Replacements in a nanobody against a four helix bundle protein

The target is a four helix bundle protein from unclassified Chloroflexota, possibly one domain of it: MGQALAPPQKAIHSYEDIEAFQRAMTLLKPIHELALSLPDYERFDLASQMRRACKSIPANIAEGYGKKRSAKDFRSYLANALGSTNELLVHLQIAQSLGYIKVEESETLIDDYRIVGKQLTRLMERWR

The starting nanobody, numbered sequentially along its chain, is: QVQLQESGGGLVQAGSSLRLACAATGSISSIFYMGWYRQAPGKQRGMVAIIYSWGRTKYADSVKGRFTISRDNAKNTVYLQMNSLKPEDTATYYCHAVAFGADTLYSKLQDYWGQGTQVTVSS

Predicted complex (target, then binder):
Amino acid sequence: MGQALAPPQKAIHSYEDIEAFQRAMTLLKPIHELALSLPDYERFDLASQMRRACKSIPANIAEGYGKKRSAKDFRSYLANALGSTNELLVHLQIAQSLGYIKVEESETLIDDYRIVGKQLTRLMERWR
Amino acid sequence: QVQLQESGGGLVQAGSSLRLACAATGSISSIFYMGWYRQAPGKQRGMVAIIYSWGRTKYADSVKGRFTISRDNAKNTVYLQMNSLKPEDTATYYCHAVAFGADTLYSKLQDYWGQGTQVTVSS
Repeated sequence: MGQALAPPQKAIHSYEDIEAFQRAMTLLKPIHELALSLPDYERFDLASQMRRACKSIPANIAEGYGKKRSAKDFRSYLANALGSTNELLVHLQIAQSLGYIKVEESETLIDDYRIVGKQLTRLMERWR
Repeated sequence: QVQLQESGGGLVQAGSSLRLACAATGSISSIFYMGWYRQAPGKQRGMVAIIYSWGRTKYADSVKGRFTISRDNAKNTVYLQMNSLKPEDTATYYCHAVAFGADTLYSKLQDYWGQGTQVTVSS
């Protein structure tokens, strides 16, 4: 008698089929471009943190997928991906607040990462 | 150096359509976003539509459902399809790009503006 989590509605045969992974991958380039545009004194501080956080999201999804036979293990890695998503949202808000980037540069990225966060939350809820 | 060349403006009757084009040329490393702003006499320049490098779009409320921004990456060109034009749409339309120039490792995002193209909508 299993209490396996309900599978996602779309068939998932690889971590590349996960919507949160796909979206996070498309956002890597614009994040790296914004990080490059920050002042030089941020290159190894805020910019470095942005680059690390945005790469951590798809990496944790893929690593967790490799352990998906354990719902607990998969959800733990998805929670780490969600944590990195929230960290990056804060970094974008900080960059905007400090005047490094304009609202037009941050607003749509913030909205897109909020979607990533919702997709991760839904996946964790379904993968019980 | 980045240059923005606008085309497609003109005088049309209310209810008509126009299509603006903006080609970006010169030493461009990466375009972060491109879009259109407009300015009527005595008014401040306001955003009309933006398209980002990852495909996301944004529109001013006054043009939603009537205007569509699109991009041809092969030509570094953005288009603004303007349908159901109203006299209130009369303005100079400016192409805008935020991009890195072809530059060293620590390039900054820079703003580039076109010269503007006039759109006049008569009643």

All structures and binding effects described here come from computational prediction, not from experiment.

With the starting design as the reference, what does Y52N+W54T+R56T+Y106E do? The mutant is a far poorer predicted binder, with no reliable placement on the target. In the reference, CDR2 residues Tyr52, Trp54 and Arg56 all lean on target Thr108. Trp54 also covers target Leu27, Pro30 and Leu109, while Arg56 pairs with target Asp111 and Asp112. Small polar side chains probably cannot supply that surface or charge. Tyr106 in CDR3 only grazes the target.

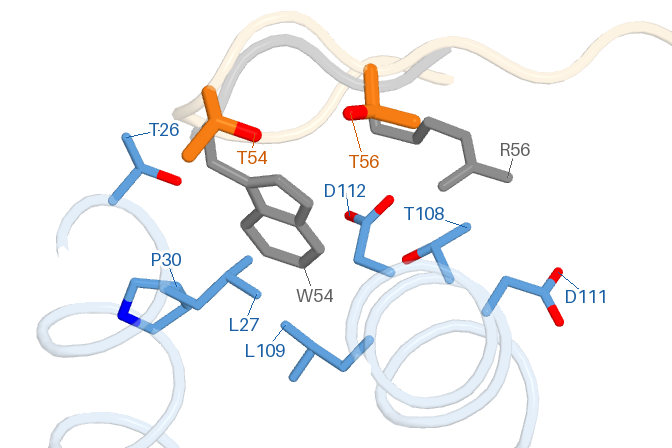
W54T and R56T are overlaid on the reference pose near target Leu27, Pro30, Thr108 and Asp112, with old side chains gray, new ones orange and target residues blue. The close-ups each come from a single predicted structure, whose polar contacts are dashed; the discussion ignores those that don't recur across predictions.

How does R56G+F100L fare? Predicted binding is greatly reduced, and the complex has no dependable arrangement. Glycine cannot make the salt bridges of binder Arg56, and leucine offers less surface than the CDR3 Phe100 ring that rests on target Glu33 and Ser37. Either loss could be responsible.

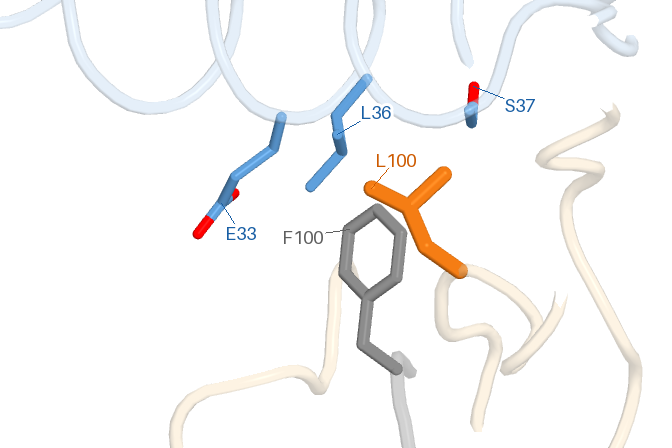
F100L is overlaid on the reference pose beside target Glu33, Leu36 and Ser37.

What follows from I50L+K58R, both in CDR2? This mutant is a better predicted binder and becomes the reference. Binder Lys58 made a salt bridge to target Glu107. Arg58 instead packs against target Glu107 and Thr108, hydrogen bonds to the backbone of the first and to the second, and pairs with target Asp111. Binder Tyr52 also gains a hydrogen bond to Thr108. Since residue 50 only brushes target Glu104 either way, arginine's longer reach and extra donors are the likelier explanation.

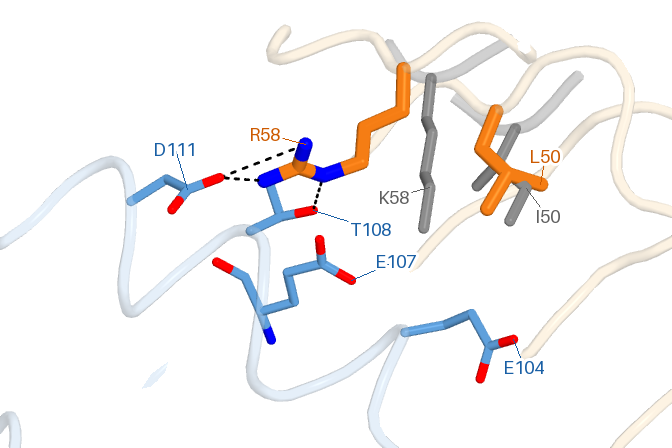
K58R and I50L are shown with target Glu104, Glu107, Thr108 and Asp111.

What is the effect of S30F+Y52Q+W54Y+Y106L? It is predicted to destabilize the complex severely, leaving its geometry uncertain. Phenylalanine cannot keep the hydrogen bond from Ser30 in CDR1 to target Glu33. Glutamine removes the binder's ring at 52, and tyrosine may cover the target's nonpolar patch less fully than Trp54. Binder Tyr106 has no lasting contact to lose.

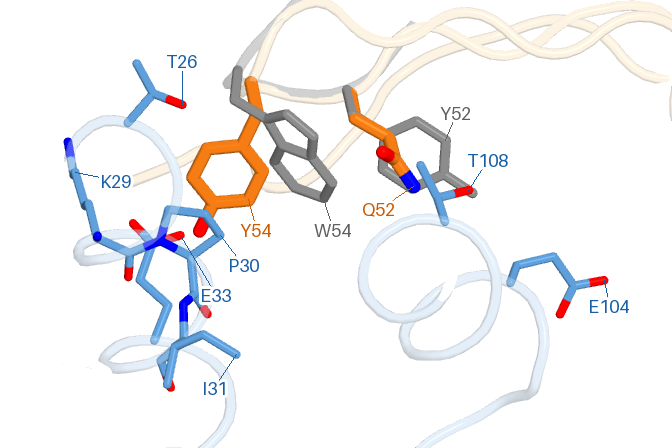
W54Y and Y52Q are overlaid on the reference pose near target Pro30, Glu104 and Thr108.

How does S30E+Y52I+L109G+D111Q compare? It is far inferior by the score, with no trustworthy bound position. Binder Glu30 would face the like charge of target Glu33, and Ile52 lacks the ring and hydroxyl that met target Glu104 and Thr108. In CDR3, glycine removes Leu109's packing against target Ser37 and Glu105, while glutamine removes the charge that paired Asp111 with target Lys102.

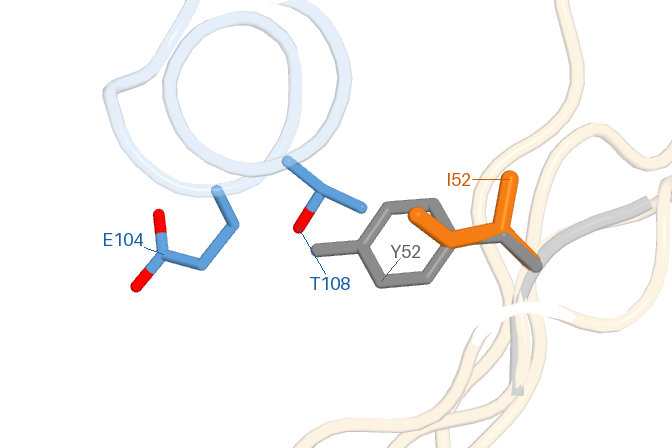
Y52I is overlaid on the reference pose beside target Glu104 and Thr108.

What happens with S30I+F100W? Predicted binding falls sharply, and the nanobody is not placed with confidence. Both binder positions face target Glu33. Isoleucine gives up serine's hydrogen bond, and tryptophan may be too large for the space Phe100 occupies, although the two effects cannot be separated.

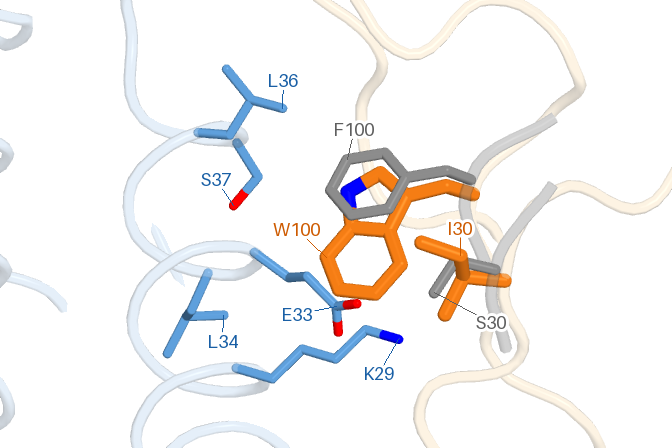
F100W and S30I are shown with target Lys29, Glu33, Leu36 and Ser37.

Where does R58K+T104G stand? It is a poorer predicted binder. Binder Lys58 makes only its salt bridge to target Glu107, giving up arginine's contacts with target Thr108 and Asp111, and binder Phe100 loses touch with target Ser37. Residue 104 in CDR3 has no steady contact before or after. The result supports arginine at 58, though glycine might also loosen its loop.

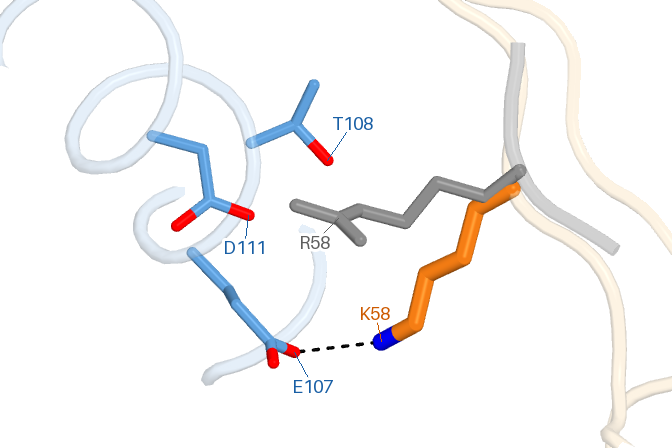
R58K is shown with target Glu107, Thr108 and Asp111.

What does F32Y+Y33T do in CDR1? The mutant is much inferior by the score and finds no convincing fit. Binder Phe32 nestles among target Pro30, Glu33, Leu34 and Glu105, where an added hydroxyl may lack room. Threonine also removes the ring that binder Tyr33 lays against target Glu104.

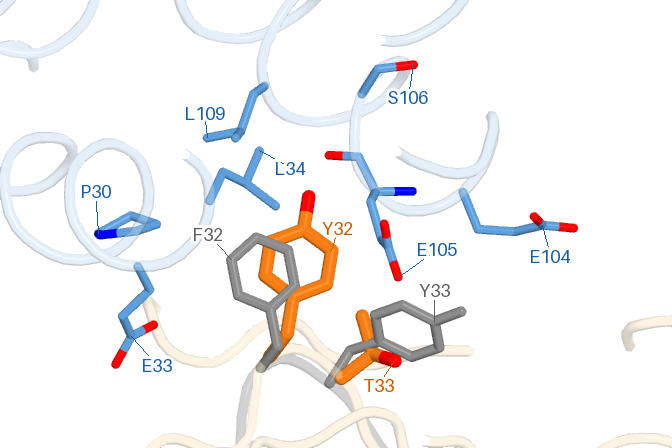
F32Y and Y33T are overlaid on the reference pose near target Pro30, Glu33, Leu34, Glu104 and Glu105.

How does S30H+L50W turn out? Predicted binding is strongly reduced, and the docking is uncertain. Histidine can hydrogen bond, but may not fit where binder Ser30 meets target Glu33. Binder Leu50 hardly reaches target Glu104, so a bulky tryptophan there might instead disturb neighboring nanobody side chains.

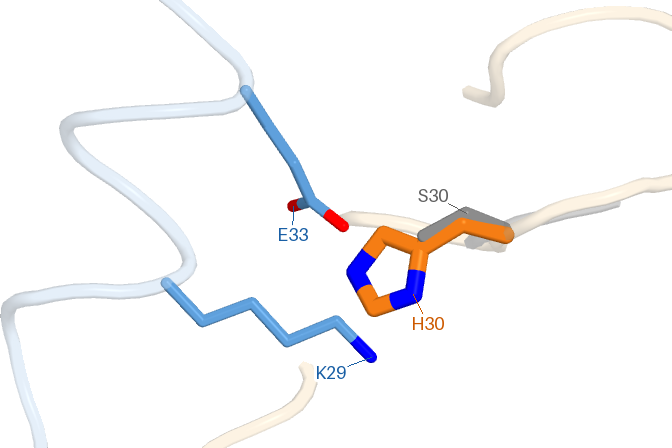
S30H is overlaid on the reference pose beside target Lys29 and Glu33.

What comes of S30Y+R56K+R58Y+K108G? This is a much poorer predicted binder, without a credible pose. Tyrosine at binder position 58 cannot form the salt bridge to target Asp111, and Lys56 may span target Asp111 and Asp112 less well than arginine. Binder Ser30 again gives way to something larger, while binder Lys108 has no steady partner.

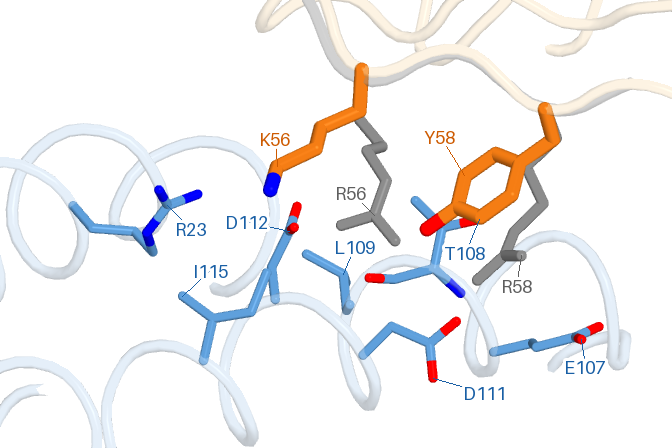
R58Y and R56K are overlaid on the reference pose near target Glu107, Thr108, Asp111 and Asp112.

What about V98I+L109I in CDR3? The pair is predicted to destabilize the complex greatly, and no reliable arrangement emerges. Binder Val98 just skims target Lys102 and Glu105, while binder Leu109 rests on target Ser37 and Glu105. Branching nearer the backbone at 109 could alter the loop, but the contacts do not explain so large a loss from such conservative replacements.

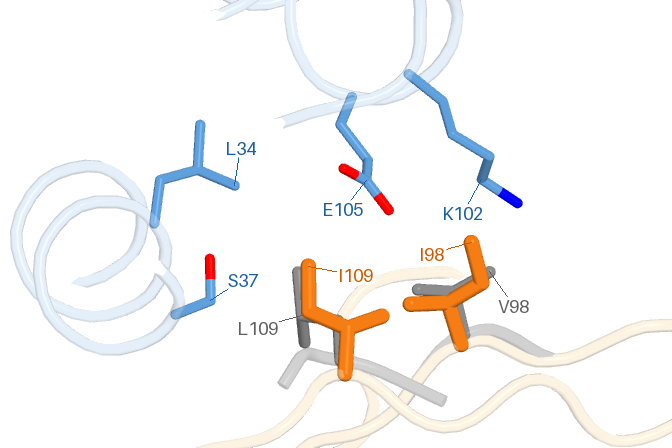
L109I and V98I are overlaid on the reference pose near target Leu34, Ser37, Lys102 and Glu105.

How does Y33S+Y52F fare? Predicted binding is improved, and the mutant becomes the reference. Binder Ser33 makes no steady contact where tyrosine met target Glu104. Phe52 loses tyrosine's hydrogen bonds and packs against target Glu105 and Thr108. CDR3 adjusts too: Phe100 trades target Ser37 for Leu36, while binder Lys108 packs against Ser37 and the backbone of binder Leu109 hydrogen bonds to it.

The nanobody may be seating itself differently. Since the mutants carrying asparagine, glutamine or isoleucine at 52 all scored badly, the ring seems more important than its hydroxyl. The tolerance of Ser33 also shifts suspicion for the F32Y+Y33T result toward Tyr32.

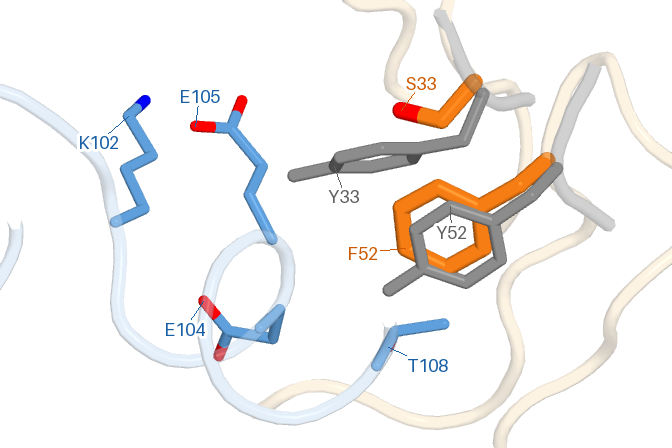
Y52F and Y33S are shown with target Lys102, Glu104, Glu105 and Thr108.

What is the result of R56K+D111N? The mutant is far inferior by the score, with no well-defined complex. Asparagine cannot keep the salt bridge from binder Asp111 to target Lys102. Lysine preserves the charge at binder position 56, but lacks the broad guanidinium group that engages target Asp111 and Asp112. Either replacement could account for the drop.

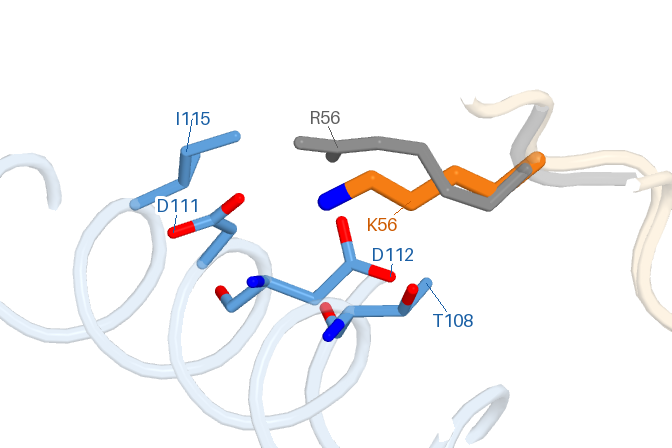
R56K is overlaid on the reference pose near target Thr108, Asp111 and Asp112.

What does L50I+V98H+S107P+K108R do? It is predicted to stabilize the complex and becomes the reference. Binder Arg108 goes beyond lysine's packing on target Ser37, hydrogen bonding to the backbone of target Ser37 and Leu38 and pairing with target Asp40. Binder His98 packs against target Lys102 and hydrogen bonds to Glu105, which valine only grazed. Binder Pro107 settles on target Leu36, scarcely reached by serine, and may stiffen CDR3. Residue 50 contacts target Glu104 as before. The gain probably comes from CDR3, though no single replacement can be credited.

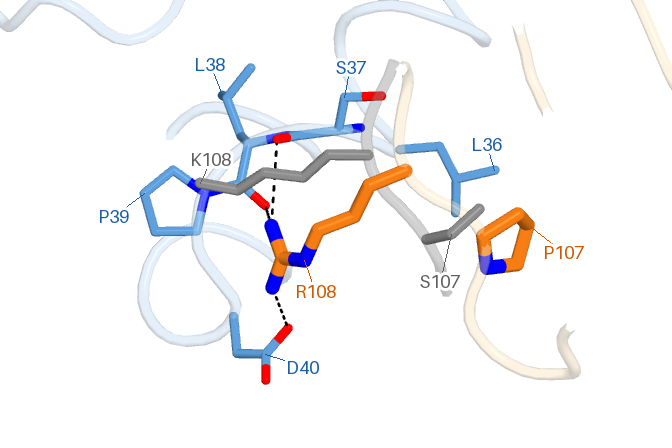
K108R and S107P are shown with target Leu36, Ser37, Leu38 and Asp40.

How does R108Y+L109F compare? It is a poorer predicted binder, so the reference stays. Binder Tyr108 makes no steady contact, forfeiting arginine's hydrogen bonds and salt bridge. Binder Phe109 spreads over target Glu33, Leu34 and Ser37 but loses the backbone hydrogen bond to Ser37, and binder His98 no longer packs against target Lys102. Extra aromatic surface apparently does not repay the lost polar contacts.

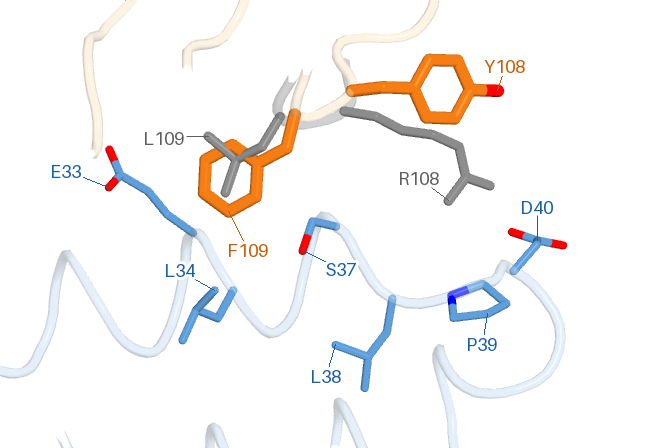
L109F and R108Y are shown with target Glu33, Leu34, Ser37, Leu38 and Asp40.

The best design overall carries Y33S+Y52F+K58R+V98H+S107P+K108R, with position 50 back to isoleucine. It is a far better predicted binder than the start, and its interface is modelled with confidence. Its sequence is: QVQLQESGGGLVQAGSSLRLACAATGSISSIFSMGWYRQAPGKQRGMVAIIFSWGRTRYADSVKGRFTISRDNAKNTVYLQMNSLKPEDTATYYCHAHAFGADTLYPRLQDYWGQGTQVTVSS

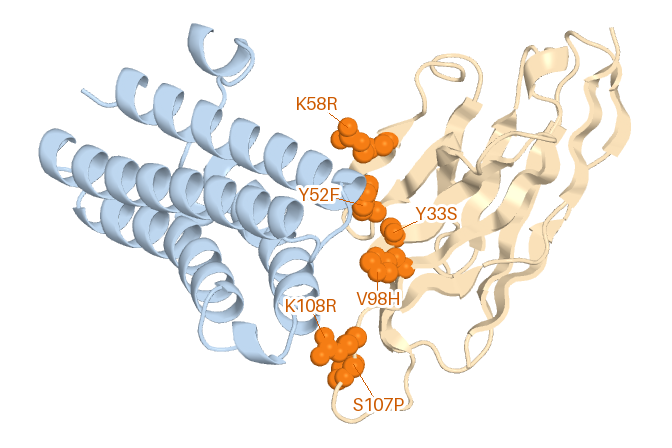
The whole final complex is shown with the target pale blue, the binder pale orange and the side chains that differ from the start as orange spheres.

For this target, the predictions favor an aromatic core bordered by arginines. Binder Phe32, Phe52 and Trp54 cover the helical surface around target Pro30, Leu34, Thr108 and Leu109, and binder Phe100 and Pro107 meet target Leu36. Arginines at binder positions 56 and 58 suit the acidic stretch of target Glu107, Asp111 and Asp112, although Arg56 also lies near the like charge of target Arg23. Binder Arg108 reaches target Asp40 and the nearby backbone. Smaller supports come from the binder's Ser30 at target Glu33, His98 at Glu105, Leu109 at Ser37 and Asp111 at Lys102.

The predictions disfavor larger residues at binder position 30, losing the ring at 52, changing Phe32, Trp54, Phe100 or Leu109, replacing those arginines even with lysine, and neutralizing binder Asp111. Every mutant combines several replacements, so these preferences remain inferences from the pattern as a whole.